Researcher: The target is a plasmid stabilization protein from Burkholderiales, possibly a single domain of it. Its site combines strands, part of a helix and nearby loops.

Target sequence: MSFSLKVSPAVKQELEQAYNWYAERSDKAAQAFRDEVLAAFDLVAQHPDRFPLWDDLVRRCVLKHYPYSVYYSIDERVVNILAVGHNRRCAGYWKP

Starting minibinder, 85 residues: MSKLEEVKKMLDEKLEKYRPKVNNAFGRPLSDEEFEEFKEFAKEEAKELFKNNEFSSSKQAFAVVIIRNLQKPEKFKKVRKKRKQ

Backbone model:
């Protein structure tokens, strides 16, 4: 069963920034990033309850080939895409 | 009460239960003082978020504020470092 998607403006800005970062290095990498994000959106819409809970409300879908995760919540038949964030770029302290 | 003010109230009431996630995002436990500073920083980040975004509920907005602050702890670290200088 496929749910409808709602993508917040903040997510659109995050995606544009990440896309531009990759595009400065390789158009092919940027395109592949965008395609994988769109595939992940499609996957969460098709299987909204299959990805692990990150907290009481939010679920997290980790991308296969890019260090990003899709954070979303479910409200009736709508998947709300809440954030698309880099897994490790801002933490720094996760390395031993 | 506006959604922004509801999110600020939720930060006051609920952020403590996210302390393990906050500690993990920073790679170390925050002191009680540092955690309170982070909470006030999160309220300012929420204010900025609402300038360019609309949310269907305060619960949705609260979740986004938490996620964004946990994903980018460097922003708070930079502000805190400036205060110590």
């Amino acid at each position: 069963m496929s749910f409808s998607l709602k993508v917040s403006p903040a997510v659109k800005q995050e995606l544009e920034q990440a896309y531009n970062w990759y595009a400065e290095r390789s158009d092919k990498a940027a395109q592949a990033f965008r395609d994988e994000v769109l595939a992940a959106f499609d996957l969460v819409a098709q299987h909204p309850d299959r990805f692990p809970l990150w907290d009481d409300l939010v679920r997290r879908c980790v991308l296969k080939h890019y260090p990003y995760s899709v954070y979303y919540s479910i409200d009736e038949r709508v998947v709300n895409i809440l954030a698309v964030g880099h897994n490790r770029r801002c933490a720094g302290y996760w390395k031993p | 009460m506006s959604k922004l003010e509801e999110v600020k109230k939720m930060l006051d009431e609920k952020l403590e239960k996210y302390r393990p996630k906050v500690n993990n995002a920073f790679g170390r436990p925050l002191s009680d003082e540092e955690f309170e500073e982070f909470k006030e920083f999160a309220k300012e980040e929420a204010k900025e978020l609402f300038k360019n975004n609309e949310f269907s509920s305060s619960k949705q907005a609260f979740a986004v504020v938490i996620i964004r602050n946990l994903q980018k702890p460097e922003k708070f670290k930079k502000v805190r470092k400036k205060r110590k200088q």

Modeller: The target offers Tyr71, Leu82 and Ala83 on strands, Glu14 on a helix, and Trp54, Asp55 and Asp56 in a loop. Every structure and verdict here comes from computed predictions of the interface, not from measurements.

Researcher: In binder helix 3, Leu70 rests against target Trp54. What does Leu70Lys do?

Modeller: It is expected to hurt. The binder shifts, and the lysine lies against target Arg89 and Cys90 instead. Losing nonpolar cover for the tryptophan may contribute. The starting sequence remains the working design.

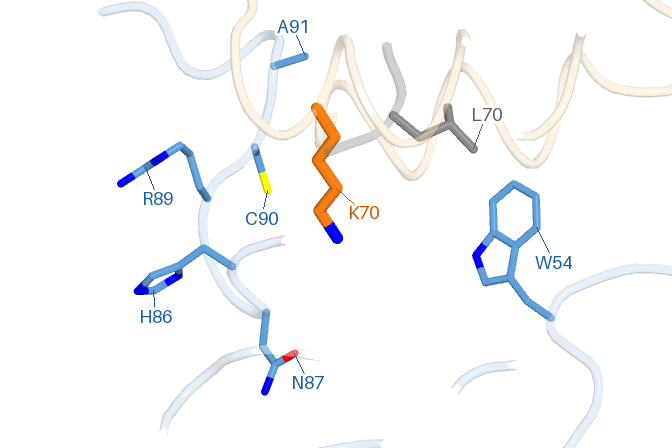
Leu70Lys, with the old side chain gray, the new one orange, and target residues including Trp54, Arg89 and Cys90 blue. In every panel, a dashed line is a polar contact in that particular model; the discussion ignores those that don't recur across predictions.

Researcher: On that helix, Arg68 forms a salt bridge with target Glu14, and Gln71 touches target Cys90. What about Arg68Leu+Gln71Met?

Modeller: This is a far poorer predicted binder, with no reliable placement on the target. Leucine cannot pair with glutamate, a plausible cause, though the two replacements are not separated.

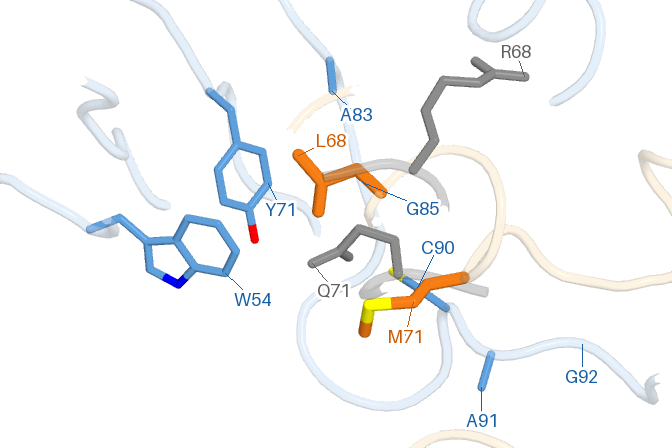
Arg68Leu+Gln71Met, with target Trp54, Tyr71 and Cys90.

Researcher: Leu49, in binder helix 2, only grazes target Ala10. And Leu49Ala?

Modeller: The modelled interface deteriorates. Alanine makes no lasting contact, and the binder moves, losing the Arg68 salt bridge and Asn53's hydrogen bond to the target Ala10 backbone. Leucine may support the binder's own packing.

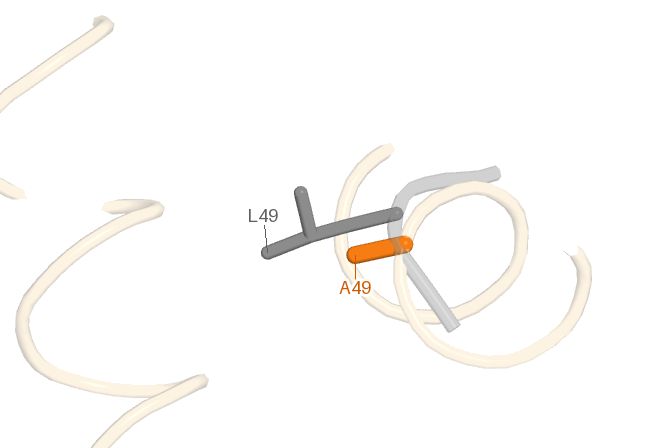
Leu49Ala, with the old binder laid onto the new pose and no target residue near enough to draw.

Researcher: Tyr18, in binder helix 1, touches and hydrogen-bonds to target Asp55, while Lys77 in helix 4 has no regular partner. How does Tyr18Asn+Lys77Ile fare?

Modeller: It is predicted to be damaging. Asn18 meets target Trp94 and Lys95, and binder Lys21 leaves target Trp54. The shorter side chain may be unable to hold helix 1 in place, though Lys77Ile could contribute.

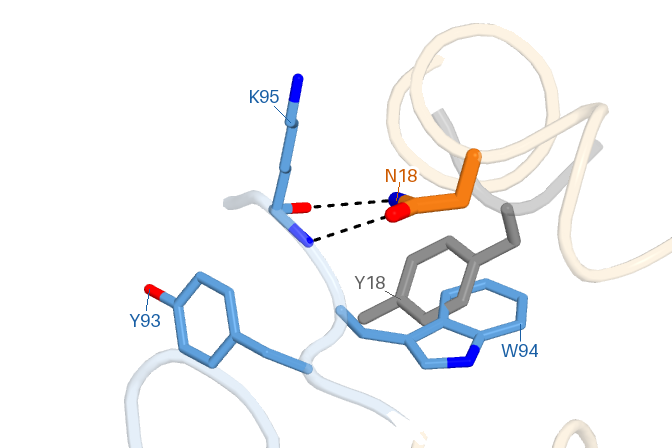
Tyr18Asn near target Tyr93, Trp94 and Lys95, with the old binder laid onto the new pose.

Researcher: Consider Val64Asp+Glu74Phe. Binder Val64, in helix 3, sits against target Leu82; Glu74, in helix 4, lacks a consistent contact.

Modeller: That variant is less likely to bind, by the model. Phe74 gains a backbone hydrogen bond with target Ala91, but Asp64 still faces Leu82, and binder Gln60 loses that leucine. A charge against a nonpolar surface is the likelier culprit.

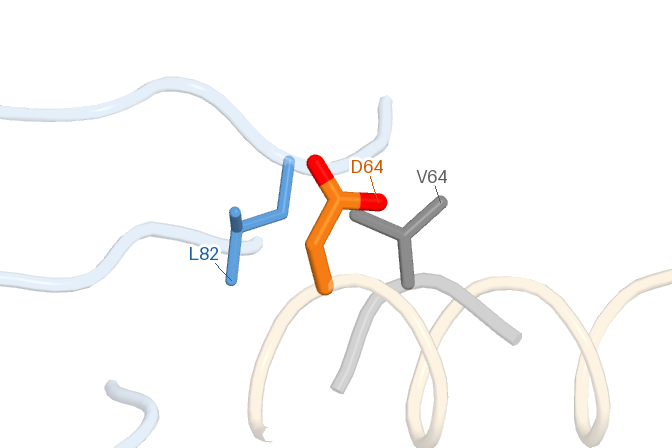
Val64Asp beside target Leu82.

Researcher: Lys21, in binder helix 1, lies along target Trp54 and hydrogen-bonds to its backbone. What happens with Lys21Leu?

Modeller: It is expected to hurt badly, and no dependable pose emerges. Leucine's side chain cannot donate a hydrogen bond, which suggests that this bond helps locate the binder.

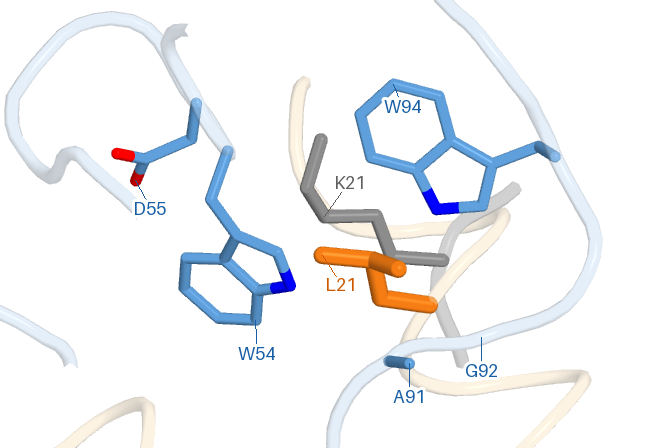
Lys21Leu, with target Trp54, Asp55 and Trp94.

Researcher: In binder helix 3, Gln60 contacts target Leu82, and Ala63 just brushes target Leu57, Val58 and Leu82. What about Gln60Ile+Ala63Arg?

Modeller: The modelled interface improves, and this becomes the working design. Ile60 keeps the Leu82 contact, while Arg63 lies across Leu57 and Val58 and forms salt bridges with target Asp55 and Asp56. Binder Lys17 gives up its bridge to Asp56. Arginine's long stem and charged tip seem suited to a nonpolar patch edged with acids, but either replacement could supply the gain.

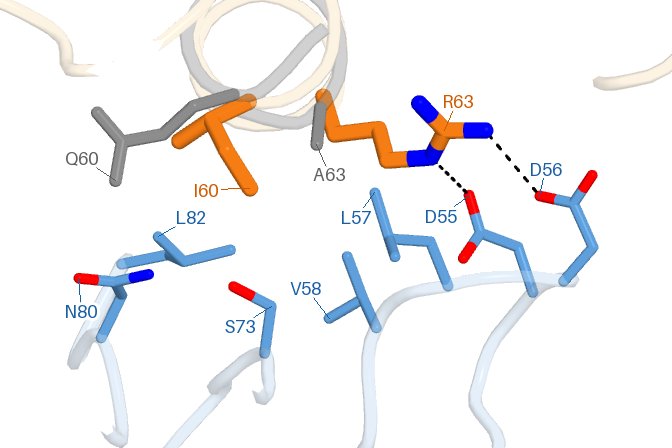
Gln60Ile+Ala63Arg, with target Asp55, Asp56, Leu57, Val58 and Leu82.

Researcher: Binder Val64 still meets target Leu82, while Leu70 now only skims target Trp54. And Val64Leu+Leu70His?

Modeller: The pair is predicted to be severely damaging, leaving the pose uncertain. A larger residue at 64 might crowd the strand, or histidine might suit 70 poorly; no contacts are available to decide.

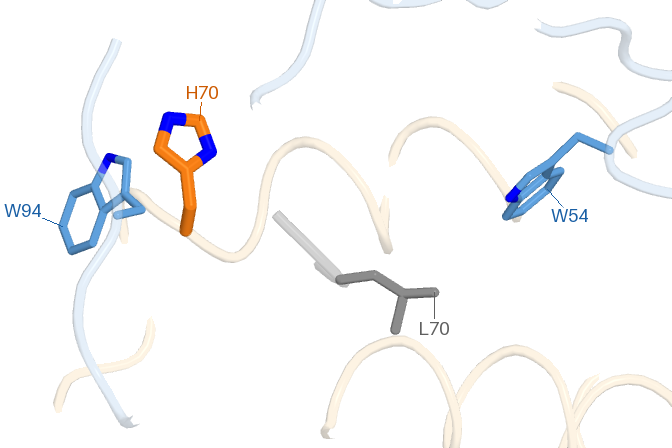
Leu70His near target Trp54 and Trp94, with the variant laid onto the earlier pose.

Researcher: Binder Ile67, in helix 3, nestles among target Trp54, Tyr71 and Ala83, and Lys21 retains its bond to Trp54. What does Lys21Met+Ile67Glu do?

Modeller: Binding becomes much less likely, by the model, which finds no convincing arrangement. Methionine cannot make lysine's hydrogen bond, and glutamate would bring charge into a hydrophobic cluster. Either could be responsible.

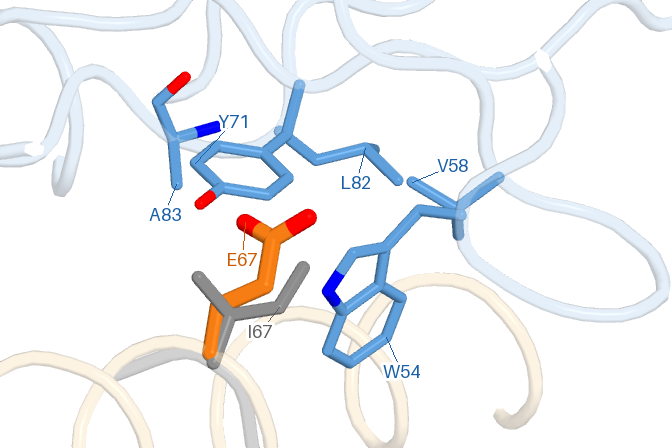
Ile67Glu near target Trp54, Tyr71 and Ala83, with the variant laid onto the earlier pose.

Researcher: What about Arg68Lys, at the binder's salt bridge to target Glu14?

Modeller: It is predicted to be tolerated, with little change, so the working design keeps arginine. Lysine preserves the bridge, although binder Gln71 loses a hydrogen bond to the target His86 backbone. A long, positive side chain appears sufficient.

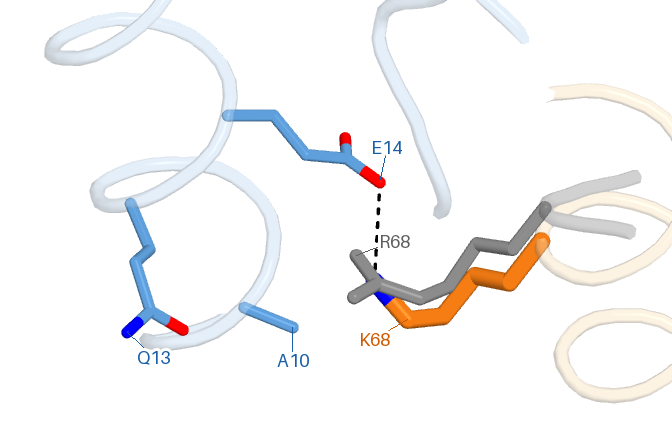
Arg68Lys, with target Ala10, Gln13 and Glu14.

Researcher: And Arg68His+Gln71Leu? Arg68 pairs with target Glu14, while Gln71 touches target Gly85 and bonds to the His86 backbone.

Modeller: The modelled interface deteriorates sharply. His68 makes a hydrogen bond to Glu14 in place of the salt bridge, and Leu71 moves to target Tyr71. In the shifted pose, binder Arg63 loses both its bridges. Histidine's mostly neutral ring may explain this, but the leucine could share the blame.

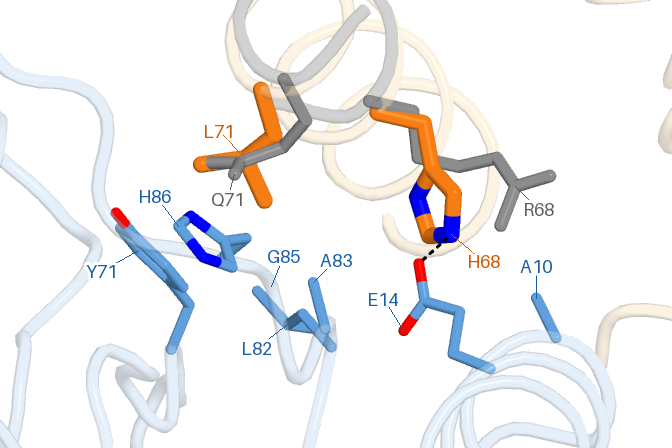
Arg68His+Gln71Leu, with target Glu14, Tyr71, Gly85 and His86.

Researcher: How does Lys21Gln fare, given the lysine's packing and hydrogen bond with target Trp54?

Modeller: It gives a much poorer predicted binder. The pose changes, and Gln21 settles against target Gly92. Glutamine can donate hydrogen bonds, but apparently does not reproduce lysine's reach and geometry here.

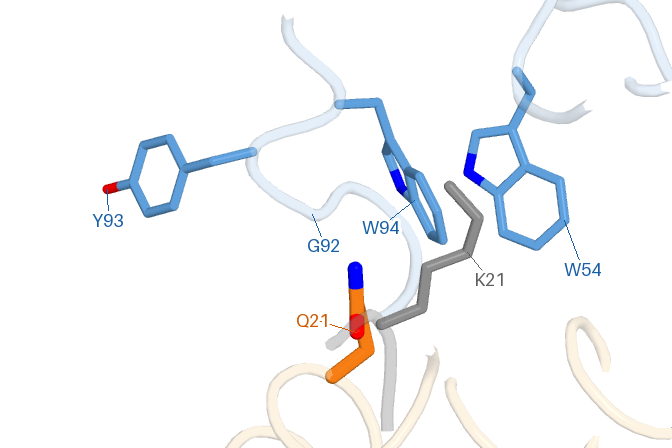
Lys21Gln, with target Trp54, Gly92 and Trp94.

Researcher: What of Lys21Leu at that same Trp54 contact, now that the binder carries Ile60 and Arg63?

Modeller: It is again expected to hurt, though less severely. Leucine still touches target Trp54, but the hydrogen bond is gone, and binder Tyr18 stops packing against target Asp55. Nonpolar contact alone seems insufficient.

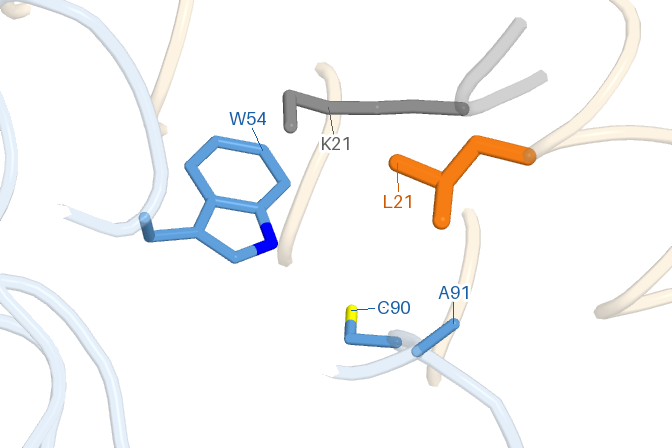
Lys21Leu, with target Trp54, Cys90 and Ala91.

Researcher: Asn24, in binder helix 1, has no persistent target contact. What does Asn24Trp do?

Modeller: The modelled interface holds about level, and the replacement is not kept. Tryptophan leans on target Arg88 as the pose shifts. This loop contact may be too exposed to add much.

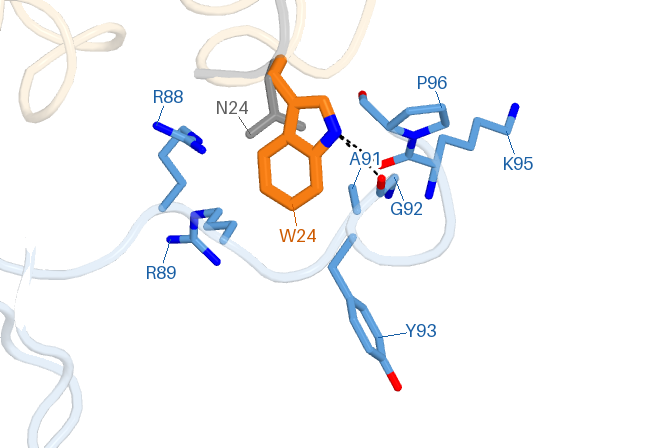
Asn24Trp, with target Arg88, Arg89 and Tyr93.

Researcher: Its neighbour Ala25 lightly touches target Arg89. And Ala25Thr?

Modeller: It is expected neither to help nor to hurt, so alanine stays. Threonine only grazes target Cys90, and binder Lys17 regains its bridge to target Asp56 in an altered pose. Neither small side chain seems to contribute much.

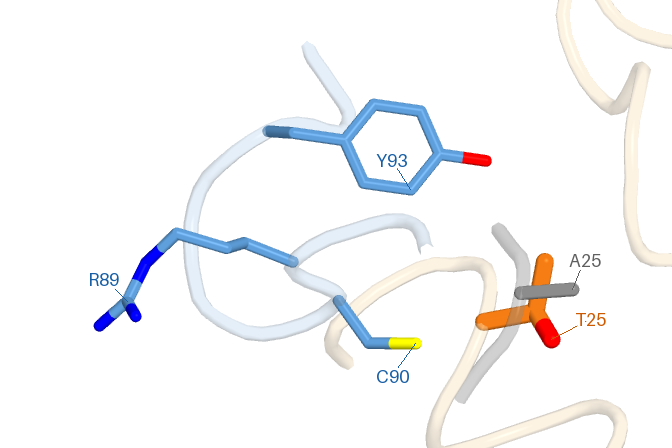
Ala25Thr, with target Arg89, Cys90 and Tyr93.

Researcher: What about Ile67Tyr, where isoleucine meets target Trp54, Tyr71 and Ala83?

Modeller: That is predicted to be highly damaging, with no trustworthy pose. The space probably fits a compact aliphatic group and cannot accommodate a long, hydroxyl-tipped ring.

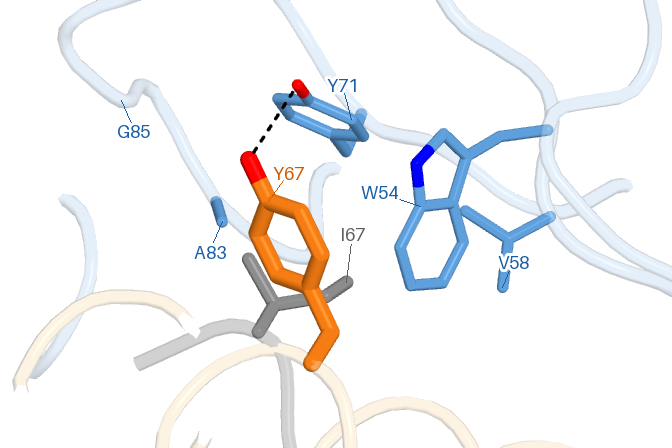
Ile67Tyr, with target Trp54, Val58, Tyr71 and Ala83.

Researcher: Asn53, in a binder loop, hydrogen-bonds to the backbone of target Ala10. How does Asn53Glu fare?

Modeller: It is predicted to be advantageous and joins the working design. Glu53 hydrogen-bonds to target Ser8 and rests against Pro9. Binder Arg68 also reaches Ser8, and Arg63 adds packing against target Asp55. Glutamate may suit this spot because the start of a helix generally welcomes negative charge.

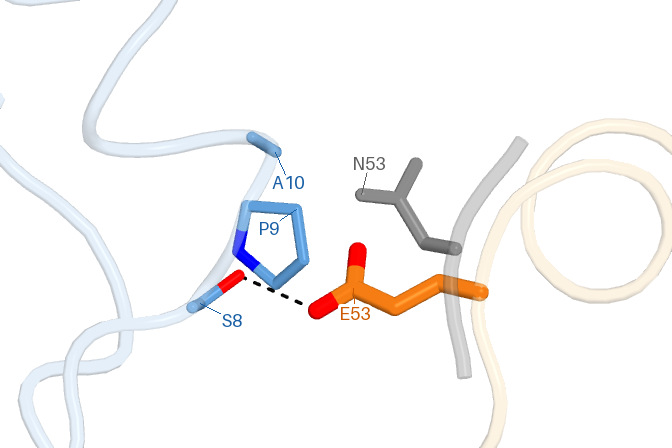
Asn53Glu, with target Ser8, Pro9 and Ala10.

Researcher: Binder Lys21 still lies against target Trp54 and bonds to its backbone. What does Lys21Glu do?

Modeller: The variant is a poorer predicted binder, so lysine stays. Glu21 contacts target Gly92 instead. Losing the Trp54 bond is again the likely cost, but the contacts do not explain why glutamine suffers more.

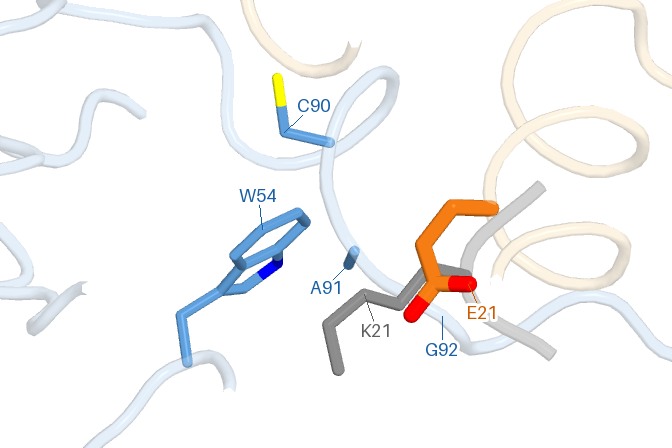
Lys21Glu, with target Trp54, Ala91 and Gly92.

Researcher: Which design is best overall?

Modeller: The one carrying Asn53Glu+Gln60Ile+Ala63Arg. It is a far better predicted binder than the start, and its interface is modelled with confidence.

Its sequence: MSKLEEVKKMLDEKLEKYRPKVNNAFGRPLSDEEFEEFKEFAKEEAKELFKNEEFSSSKIAFRVVIIRNLQKPEKFKKVRKKRKQ

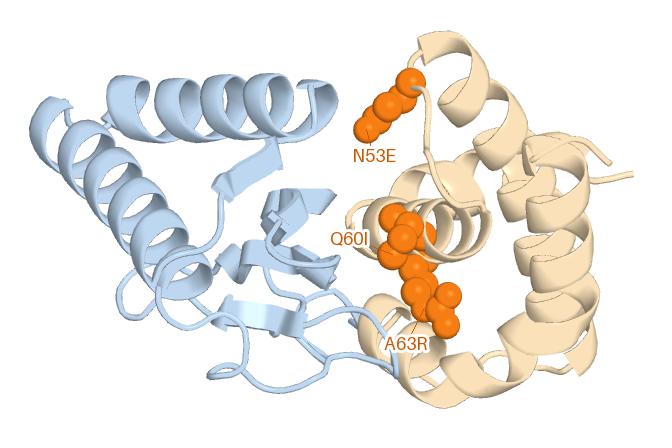
The whole final complex, with the target pale blue, the binder pale orange, and side chains that differ from the start as orange spheres.

Researcher: What does this target want from a binder?

Modeller: The predictions favor a compact, nonpolar face on binder helix 3, with Ile60 and Val64 against target Leu82, and Ile67 among target Trp54, Val58 and Tyr71. Positive side chains flank it: Arg63 for target Asp55 and Asp56, and arginine or lysine at 68 for target Glu14.

They also favor polar anchors on either side. Binder Lys21 bonds to the target Trp54 backbone, Tyr18 to target Asp55, and Glu53 to target Ser8. Binder positions 24 and 25 look more permissive.

By the model, avoid replacing Lys21, putting a bulky ring at 67, shrinking Leu49 or placing lysine at 70. Acids at 64 or 67 and loss of the positive charge at 68 also look unfavorable, though that evidence comes only from paired replacements.